# Designing a minibinder against a Helicobacter pylori YgjP-like protein

The surface this binder covers is a set of strands, a positively charged loop and the helices around them. It belongs to the YgjP-like metallopeptidase domain-containing protein of Helicobacter pylori.

Target sequence, possibly one domain of the protein: MHVHQKTSLKNRLKVLENYYRQVLREKIQTYINQYEKILNKSIQGFKIQKMKRIWGSCNIAKRALLFNLELAKAPSEGIEYVVVHELLHLKTRHHNEYLRDLLSLYLPNWQRAKASLKETYLERS

Starting minibinder, 66 residues: QSGDHILPKPDEEDLSPQEVEFLKEFIEEVMNLAFAGGEDEDVMSADETDRRFRAFVARKRAELGQ

Predicted complex (target, then binder):
């Protein structure tokens, strides 16, 4: 009896996780489409992975991006911030200060977006 | 590996520079597996990913201790 309840709960959680993944993928793709044009950069692609330690990553040489599935629960402006942050590494691979200048240029409210992401993260922990 | 970048979560700000470099190397492996698989994103759990990272760090530390 309890084994069947745990199996059913596990299946329902997997279905919900797949839904979150689909929603997140669509949001990320929309932001990538928008910002590739603005930045005049293109990516090979992106993947979504469940991870504990990072929000995202950029491999510049491969033009490949990685995003944390947990972003699906974040406000859309937080997701946008992570997408733009990772895309900007394709434009510059130097100096964190210069990256912040580019963020301010392309996403003027990026500090608020970052704060909303941090608040969402801390509320869930 | 030069030029790889990560955006850490807030509770990862206390990582040493060496741990940050190990995390970058590990995330590159995760990315390579995700892109090479040819299958949909059958994703390891966050706990499994973290377990593999800790094993990766332990292996790297042993290599440096030689």
């Amino acid at each position: 009896m309890h084994v069947h309840q745990k199996t059913s709960l596990k299946n329902r959680l997997k279905v919900l996780e797949n839904y979150y993944r689909q929603v997140l993928r669509e949001k990320i793709q929309t932001y990538i489409n928008q910002y590739e044009k603005i930045l005049n950069k293109s990516i090979q692609g992106f993947k979504i992975q469940k991870m504990k330690r990072i929000w995202g990553s950029c491999n510049i040489a491969k033009r490949a991006l990685l995003f944390n599935l947990e972003l699906a629960k974040a406000p859309s402006e937080g997701i946008e911030y992570v997408v733009v942050h990772e895309l900007l590494h394709l434009k510059t691979r130097h100096h964190n200060e210069y990256l912040r200048d580019l963020l301010s240029l392309y996403l003027p409210n990026w500090q608020r977006a970052k704060a909303s992401l941090k608040e969402t993260y801390l509320e869930r922990s | 590996q030069s030029g790889d970048h990560i955006l850490p979560k807030p509770d990862e700000e206390d990582l040493s520079p060496q741990e940050v470099e190990f995390l970058k190397e590990f995330i590159e492996e995760v990315m390579n597996l995700a892109f090479a698989g040819g299958e949909d994103e059958d994703v390891m759990s966050a706990d499994e990913t973290d377990r593999r990272f800790r094993a990766f760090v332990a292996r790297k530390r042993a290599e440096l201790g030689q």

The binder pairs a short strand with the target's W55 to C58. Its first helix lies across target residues including I54, A64 and L66, and its second faces the loop from K50 to R53.

All structures and outcomes here are computed predictions, and none is measured in an assay. Each design is made from the best one so far, called the working design, and compared with it.

1. Is the binder worse after I to S at position 6? Prediction: yes, it binds far worse. In the starting design, I6 sits in the binder's strand and rests against the target's I54. With serine there is no reliable bound structure to inspect, but a small polar side chain plausibly leaves this hydrophobic spot poorly covered. I6 stays.

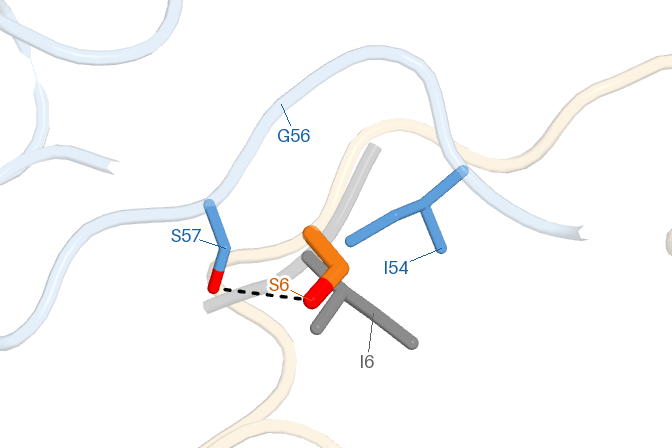
I to S at binder position 6, with the old side chain gray, the new one orange, and target residues I54, G56 and S57 blue. In every panel, a dashed line is a polar contact in that particular model; the text counts only contacts that most of the models share.

2. Up, down or flat: where does L to I at position 23 send binding? Prediction: down. L23, in the first helix, lies against the target's R53 and I54. The mutant cannot be placed on the target with confidence, so any reason is tentative: isoleucine branches closer to the backbone and may fit this helical site less well. L23 stays.

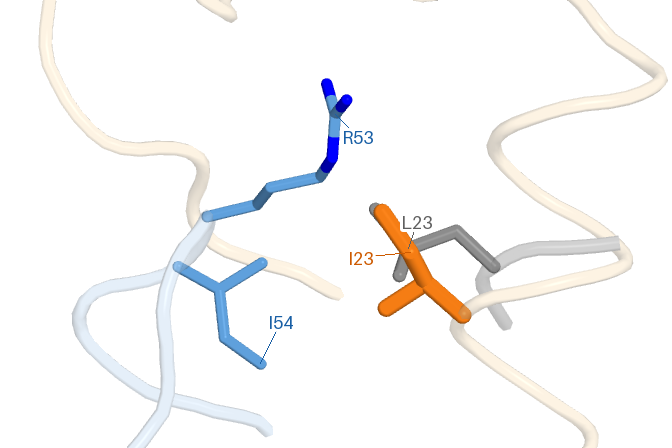
L to I at position 23, beside target R53 and I54.

3. Would a design with H to G at position 5 and V to I at position 43 bind less well? Prediction: no, about as well. In the strand, G5 keeps the backbone pairing with target C58 but gives up histidine's contacts with S57, I60 and H89. In the loop between the binder's helices, I43 leaves target Q49 and only grazes K14. The lost contacts may be dispensable, or the mutations may offset each other. Neither is kept.

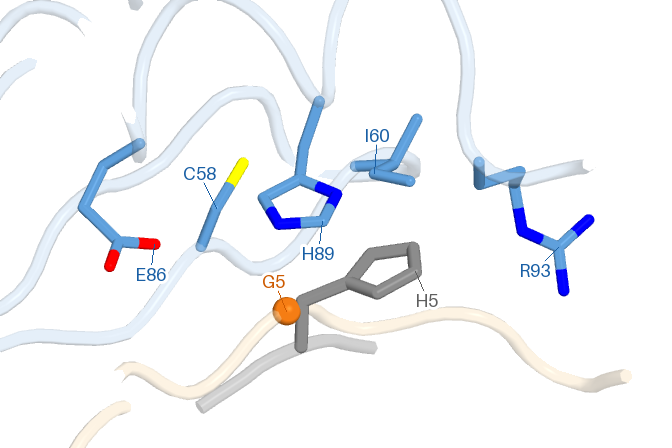
H to G at position 5, near target C58, I60 and H89.

4. What does D to V at position 4 do to the strength of the complex? Prediction: it strengthens it. Both side chains lie against target N59, and the binder's H5 loses a hydrogen bond to target H89, so the contacts do not explain the gain. Valine favors strands much more than aspartate does and may steady this one. V4 joins the working design.

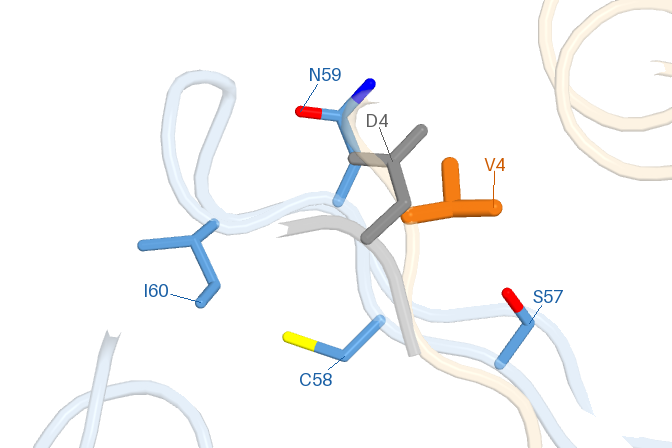
D to V at position 4, alongside target S57 to I60.

5. Does the design with A to Q at position 46 bind more tightly than the working design? Prediction: no, binding is essentially unchanged. A46, in the second helix, meets target K50, M51 and K52, whereas glutamine meets only K50. The salt bridge to K52 passes from the binder's D47 to its D50, which suggests an even trade. The mutation is set aside.

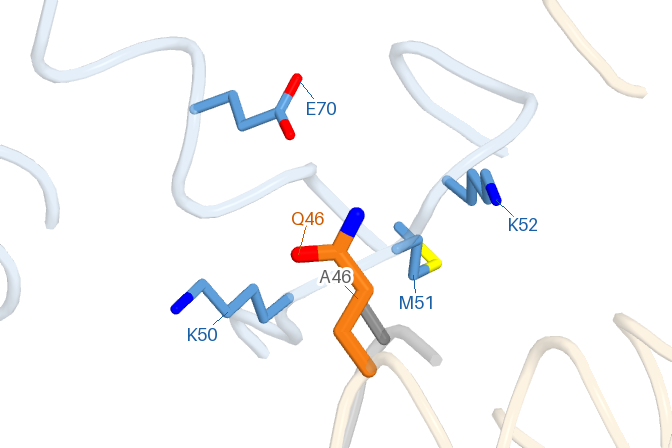
A to Q at position 46, facing target K50, M51, K52 and E70.

6. Does A to Y at position 34 disrupt association with the target? Prediction: no, association is about the same. From the first helix, tyrosine keeps alanine's contacts with target K47 and Q49, reaches L66 and hydrogen bonds to Q49. Along the same helix, however, L23, M31 and N32 lose contacts, which may cancel the benefit. A34 stays.

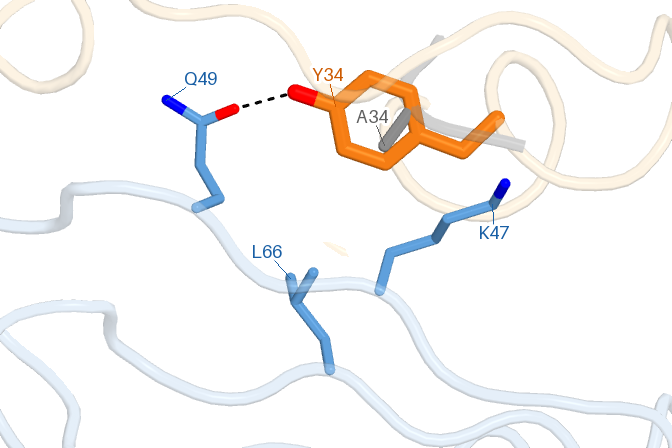
A to Y at position 34, with target K47, Q49 and L66.

7. Is the binder worse after P to F at position 10 and R to K at position 54? Prediction: no, it binds about the same. P10, in the loop after the strand, rests on target K118 and Y121, while phenylalanine merely brushes R53. In the second helix, R54 puts a positive charge near target R53, and lysine hardly reaches that residue. Less repulsion might balance the lost packing, or neither may matter much. Neither mutation is kept.

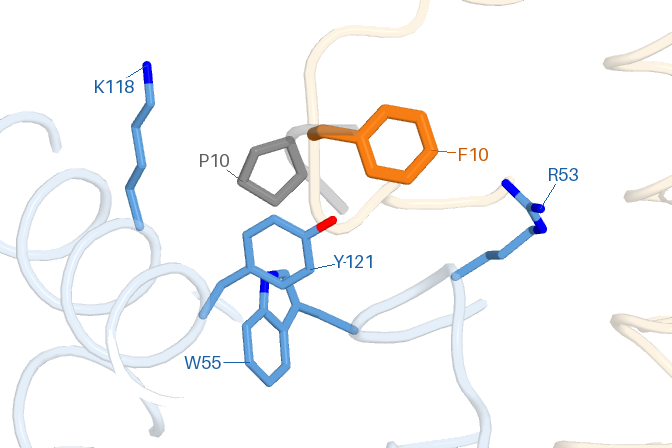
P to F at position 10, among target R53, W55, K118 and Y121.

8. Does binding go up, go down or stay flat with F to D at position 35 and V to S at position 43? Prediction: down. F35, in the first helix, covers target G45, F46, K47 and A64, and aspartate exchanges all this for a salt bridge to K62. S43 loses valine's backbone hydrogen bond to target Q49. Losing the aromatic cover is a plausible cause, but the two mutations are not tested apart. Both are dropped.

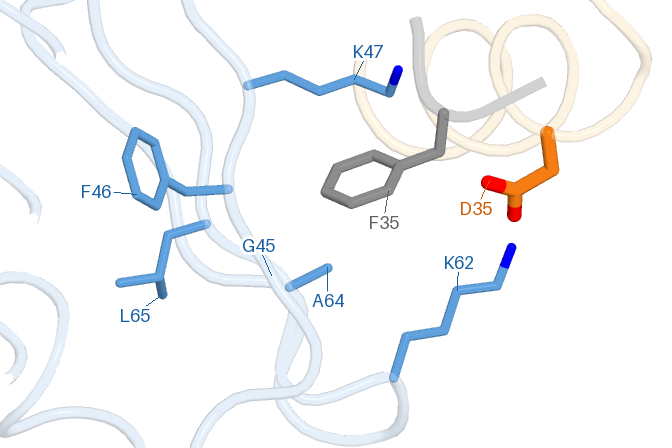
F to D at position 35, near target G45, F46, K47, K62 and A64.

9. Would the design with M to W at position 31 bind less well? Prediction: yes, far less well. M31 extends from the first helix to target S57, N59, A64, L65 and L66. Tryptophan keeps these, adding contact with C58 and a hydrogen bond to S57. Yet the binder's N32 loses its hydrogen bond to target K62, and F35 parts from target G45. The rigid ring is probably too bulky for a space that flexible methionine fits. M31 stays.

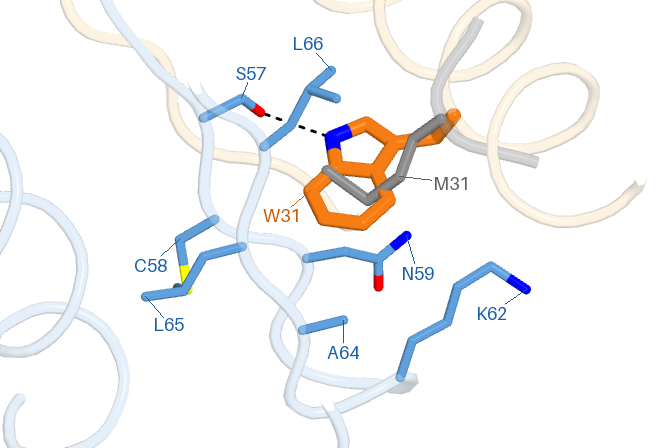
M to W at position 31, with target S57 to N59 and A64 to L66.

10. What do D to P at position 42 and D to E at position 50 do to the complex? Prediction: they strengthen it. D42, between the helices, forms a salt bridge with target R21 and a hydrogen bond to the K50 backbone, but lies near the negative E17. Proline only skims target Q49, and may remove repulsion or stiffen the loop. In the second helix, E50 keeps the salt bridge to target R53 and now lies against it too. Both mutations are carried forward, though this design alone cannot divide the credit.

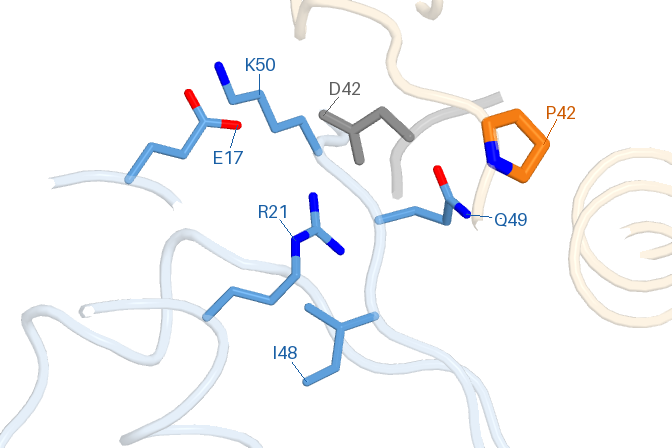
D to P at position 42, near target E17, R21, Q49 and K50.

11. Does the design with V to A at position 4 and H to F at position 5 bind more tightly? Prediction: no, binding is weaker. A4 no longer reaches target N59. F5 preserves histidine's backbone bonds and its packing with target I60 and H89, but loses a hydrogen bond to N96. Either loss could be responsible, as could alanine's weaker preference for strands. V4 and H5 stay.

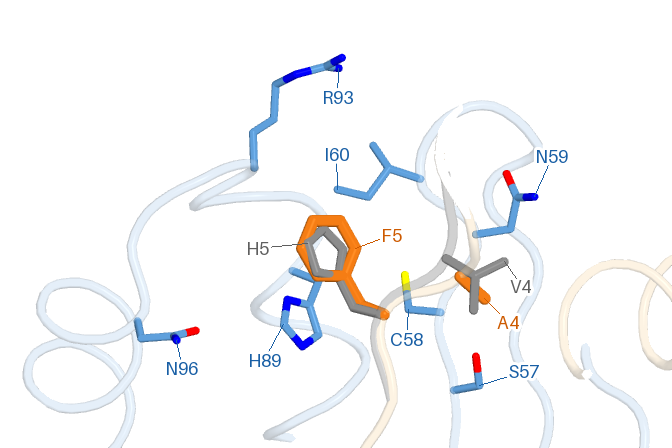
V to A at position 4 and H to F at position 5, with target S57 to I60, H89 and N96.

12. Does L to D at position 7 disrupt association? Prediction: yes, association is weakened. L7 points from the strand into a pocket lined by target W55, Y81, V82 and H85. Aspartate keeps the backbone pairing and hydrogen bonds to H85, but loses the other packing and brings its charge close to E86. A largely hydrophobic pocket beside an acidic residue seems a poor home for it. L7 stays.

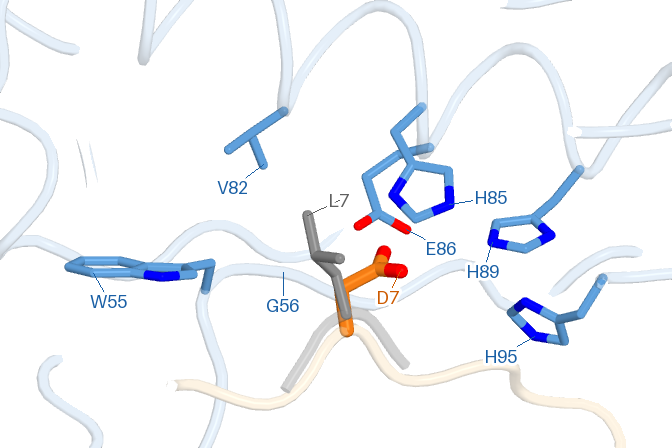
L to D at position 7, among target W55, V82, H85 and E86.

13. Is the binder worse after L to A at position 7? Prediction: yes, it binds worse. Alanine also keeps the backbone bonds to target W55 and G56, but makes none of leucine's pocket contacts. Since it carries no charge, the simplest explanation for both results at this position is an underfilled pocket. L7 stays again.

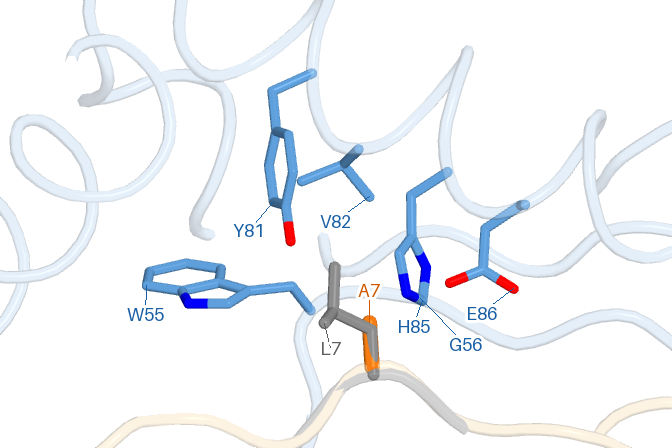
L to A at position 7, among target W55, Y81, V82 and H85.

14. Up, down or flat: how does binding respond to A to M at position 46? Prediction: up. In the current working design, A46 only just reaches target K50, M51, K52 and E70, and methionine settles against them all. The binder's E41 and V43 also gain contacts with target R21, and V43 with Q49. Glutamine brings no gain in design 5, so hydrophobic character may matter along with length, although the working design has since changed. M46 is carried forward.

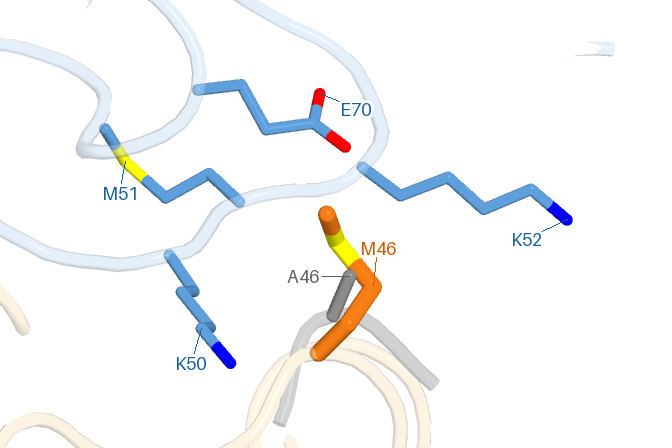
A to M at position 46, facing target K50, M51, K52 and E70.

15. Would the design with P to D at position 42 bind less well? Prediction: yes, less well. Proline scarcely meets the target, whereas aspartate regains its bonds to R21 and the K50 backbone, along with its closeness to E17. Meanwhile the binder's E41 and V43 lose their hold on R21, and V43 on Q49. This single reversal supports a role for proline, perhaps in positioning its neighbors or avoiding repulsion. P42 stays.

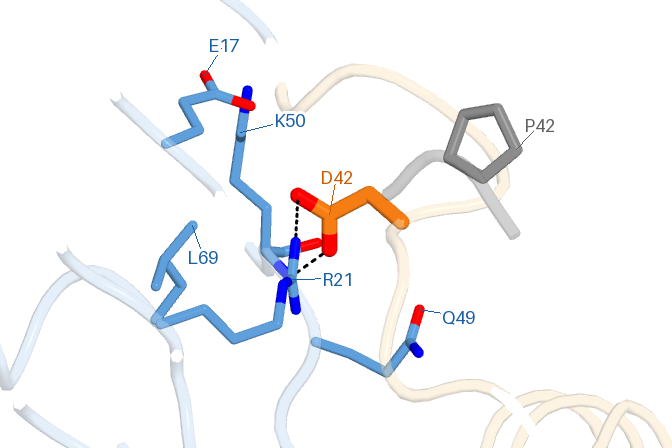
P to D at position 42, with the old binder laid onto the new pose near target E17, R21, Q49 and K50.

16. What does E to D at position 50 do to the strength of the complex? Prediction: it weakens it. Aspartate keeps the salt bridge to target R53 and adds one to K52, but the binder's V43 comes away from target R21 and Q49. Glutamate's extra length may let it reach R53 without displacing the binder's loop. E50 stays, so each mutation from design 10 now has separate support.

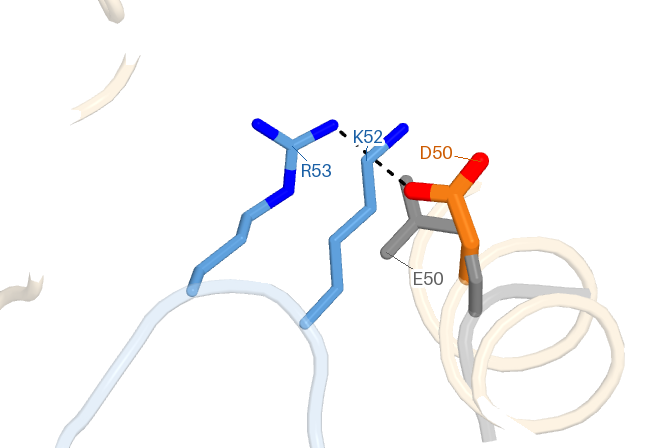
E to D at position 50, beside target K52 and R53.

17. Does the design with E to S at position 41 bind more tightly? Prediction: no, binding is essentially unchanged. This loop residue hydrogen bonds to target R21 through its backbone, and serine does the same, so the side chain probably contributes little. E41 stays.

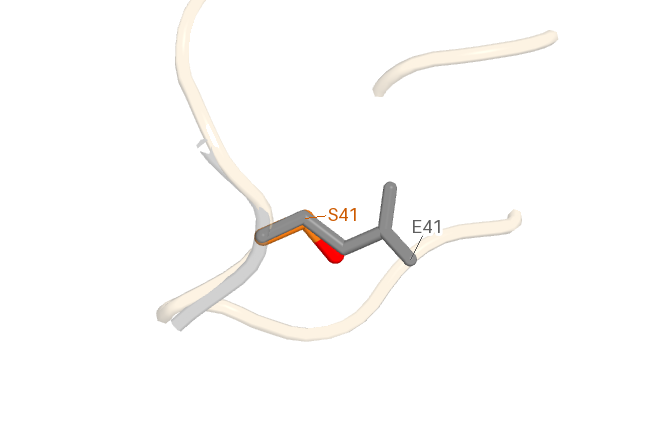
E to S at position 41, with no target residue close enough to be drawn.

18. Does K to D at position 9 disrupt association? Prediction: yes, severely. K9, just past the strand, nestles among target K52, R53, I54, W55 and Y121 and hydrogen bonds to the K52 backbone. Aspartate retains only the contacts with R53 and Y121. Lysine's length and its ability to donate a hydrogen bond seem to outweigh its nearness to the target's positive R124. K9 stays.

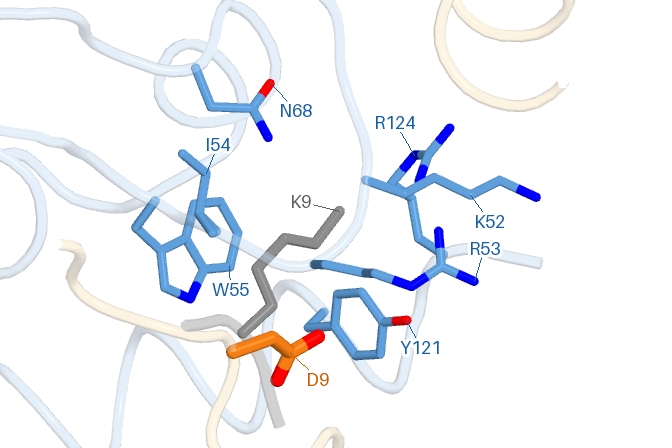
K to D at position 9, with target K52 to W55, Y121 and R124.

The best overall is design 14, which is predicted to bind far better than the start. It carries D to V at position 4, D to P at position 42, A to M at position 46 and D to E at position 50.

Final sequence: QSGVHILPKPDEEDLSPQEVEFLKEFIEEVMNLAFAGGEDEPVMSMDETERRFRAFVARKRAELGQ

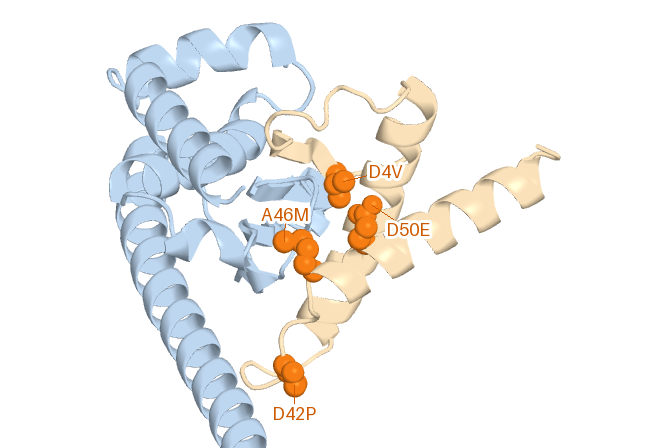
The whole final complex, with the target pale blue, the binder pale orange and the side chains that differ from the start as orange spheres.

What does this target want from a binder? The predictions favor a strand paired with its W55 to C58, carrying valine at position 4, isoleucine at 6 against target I54, and a pocket-filling leucine at 7, followed by a long lysine at 9. In the first helix they favor leucine at 23, flexible methionine at 31 and, less certainly, an aromatic ring at 35. Further along, they favor proline at 42, a long hydrophobic side chain at 46, and glutamate at 50 to meet target R53.

Binder positions 34 and 41 tolerate the mutations tried. The predictions argue against small or polar replacements at 6 and 7, isoleucine at 23, tryptophan at 31, and aspartate at 4, 7, 9, 42, 50 and possibly 35. Even on this positively charged surface, an added salt bridge is not expected to help if it costs the packing around it.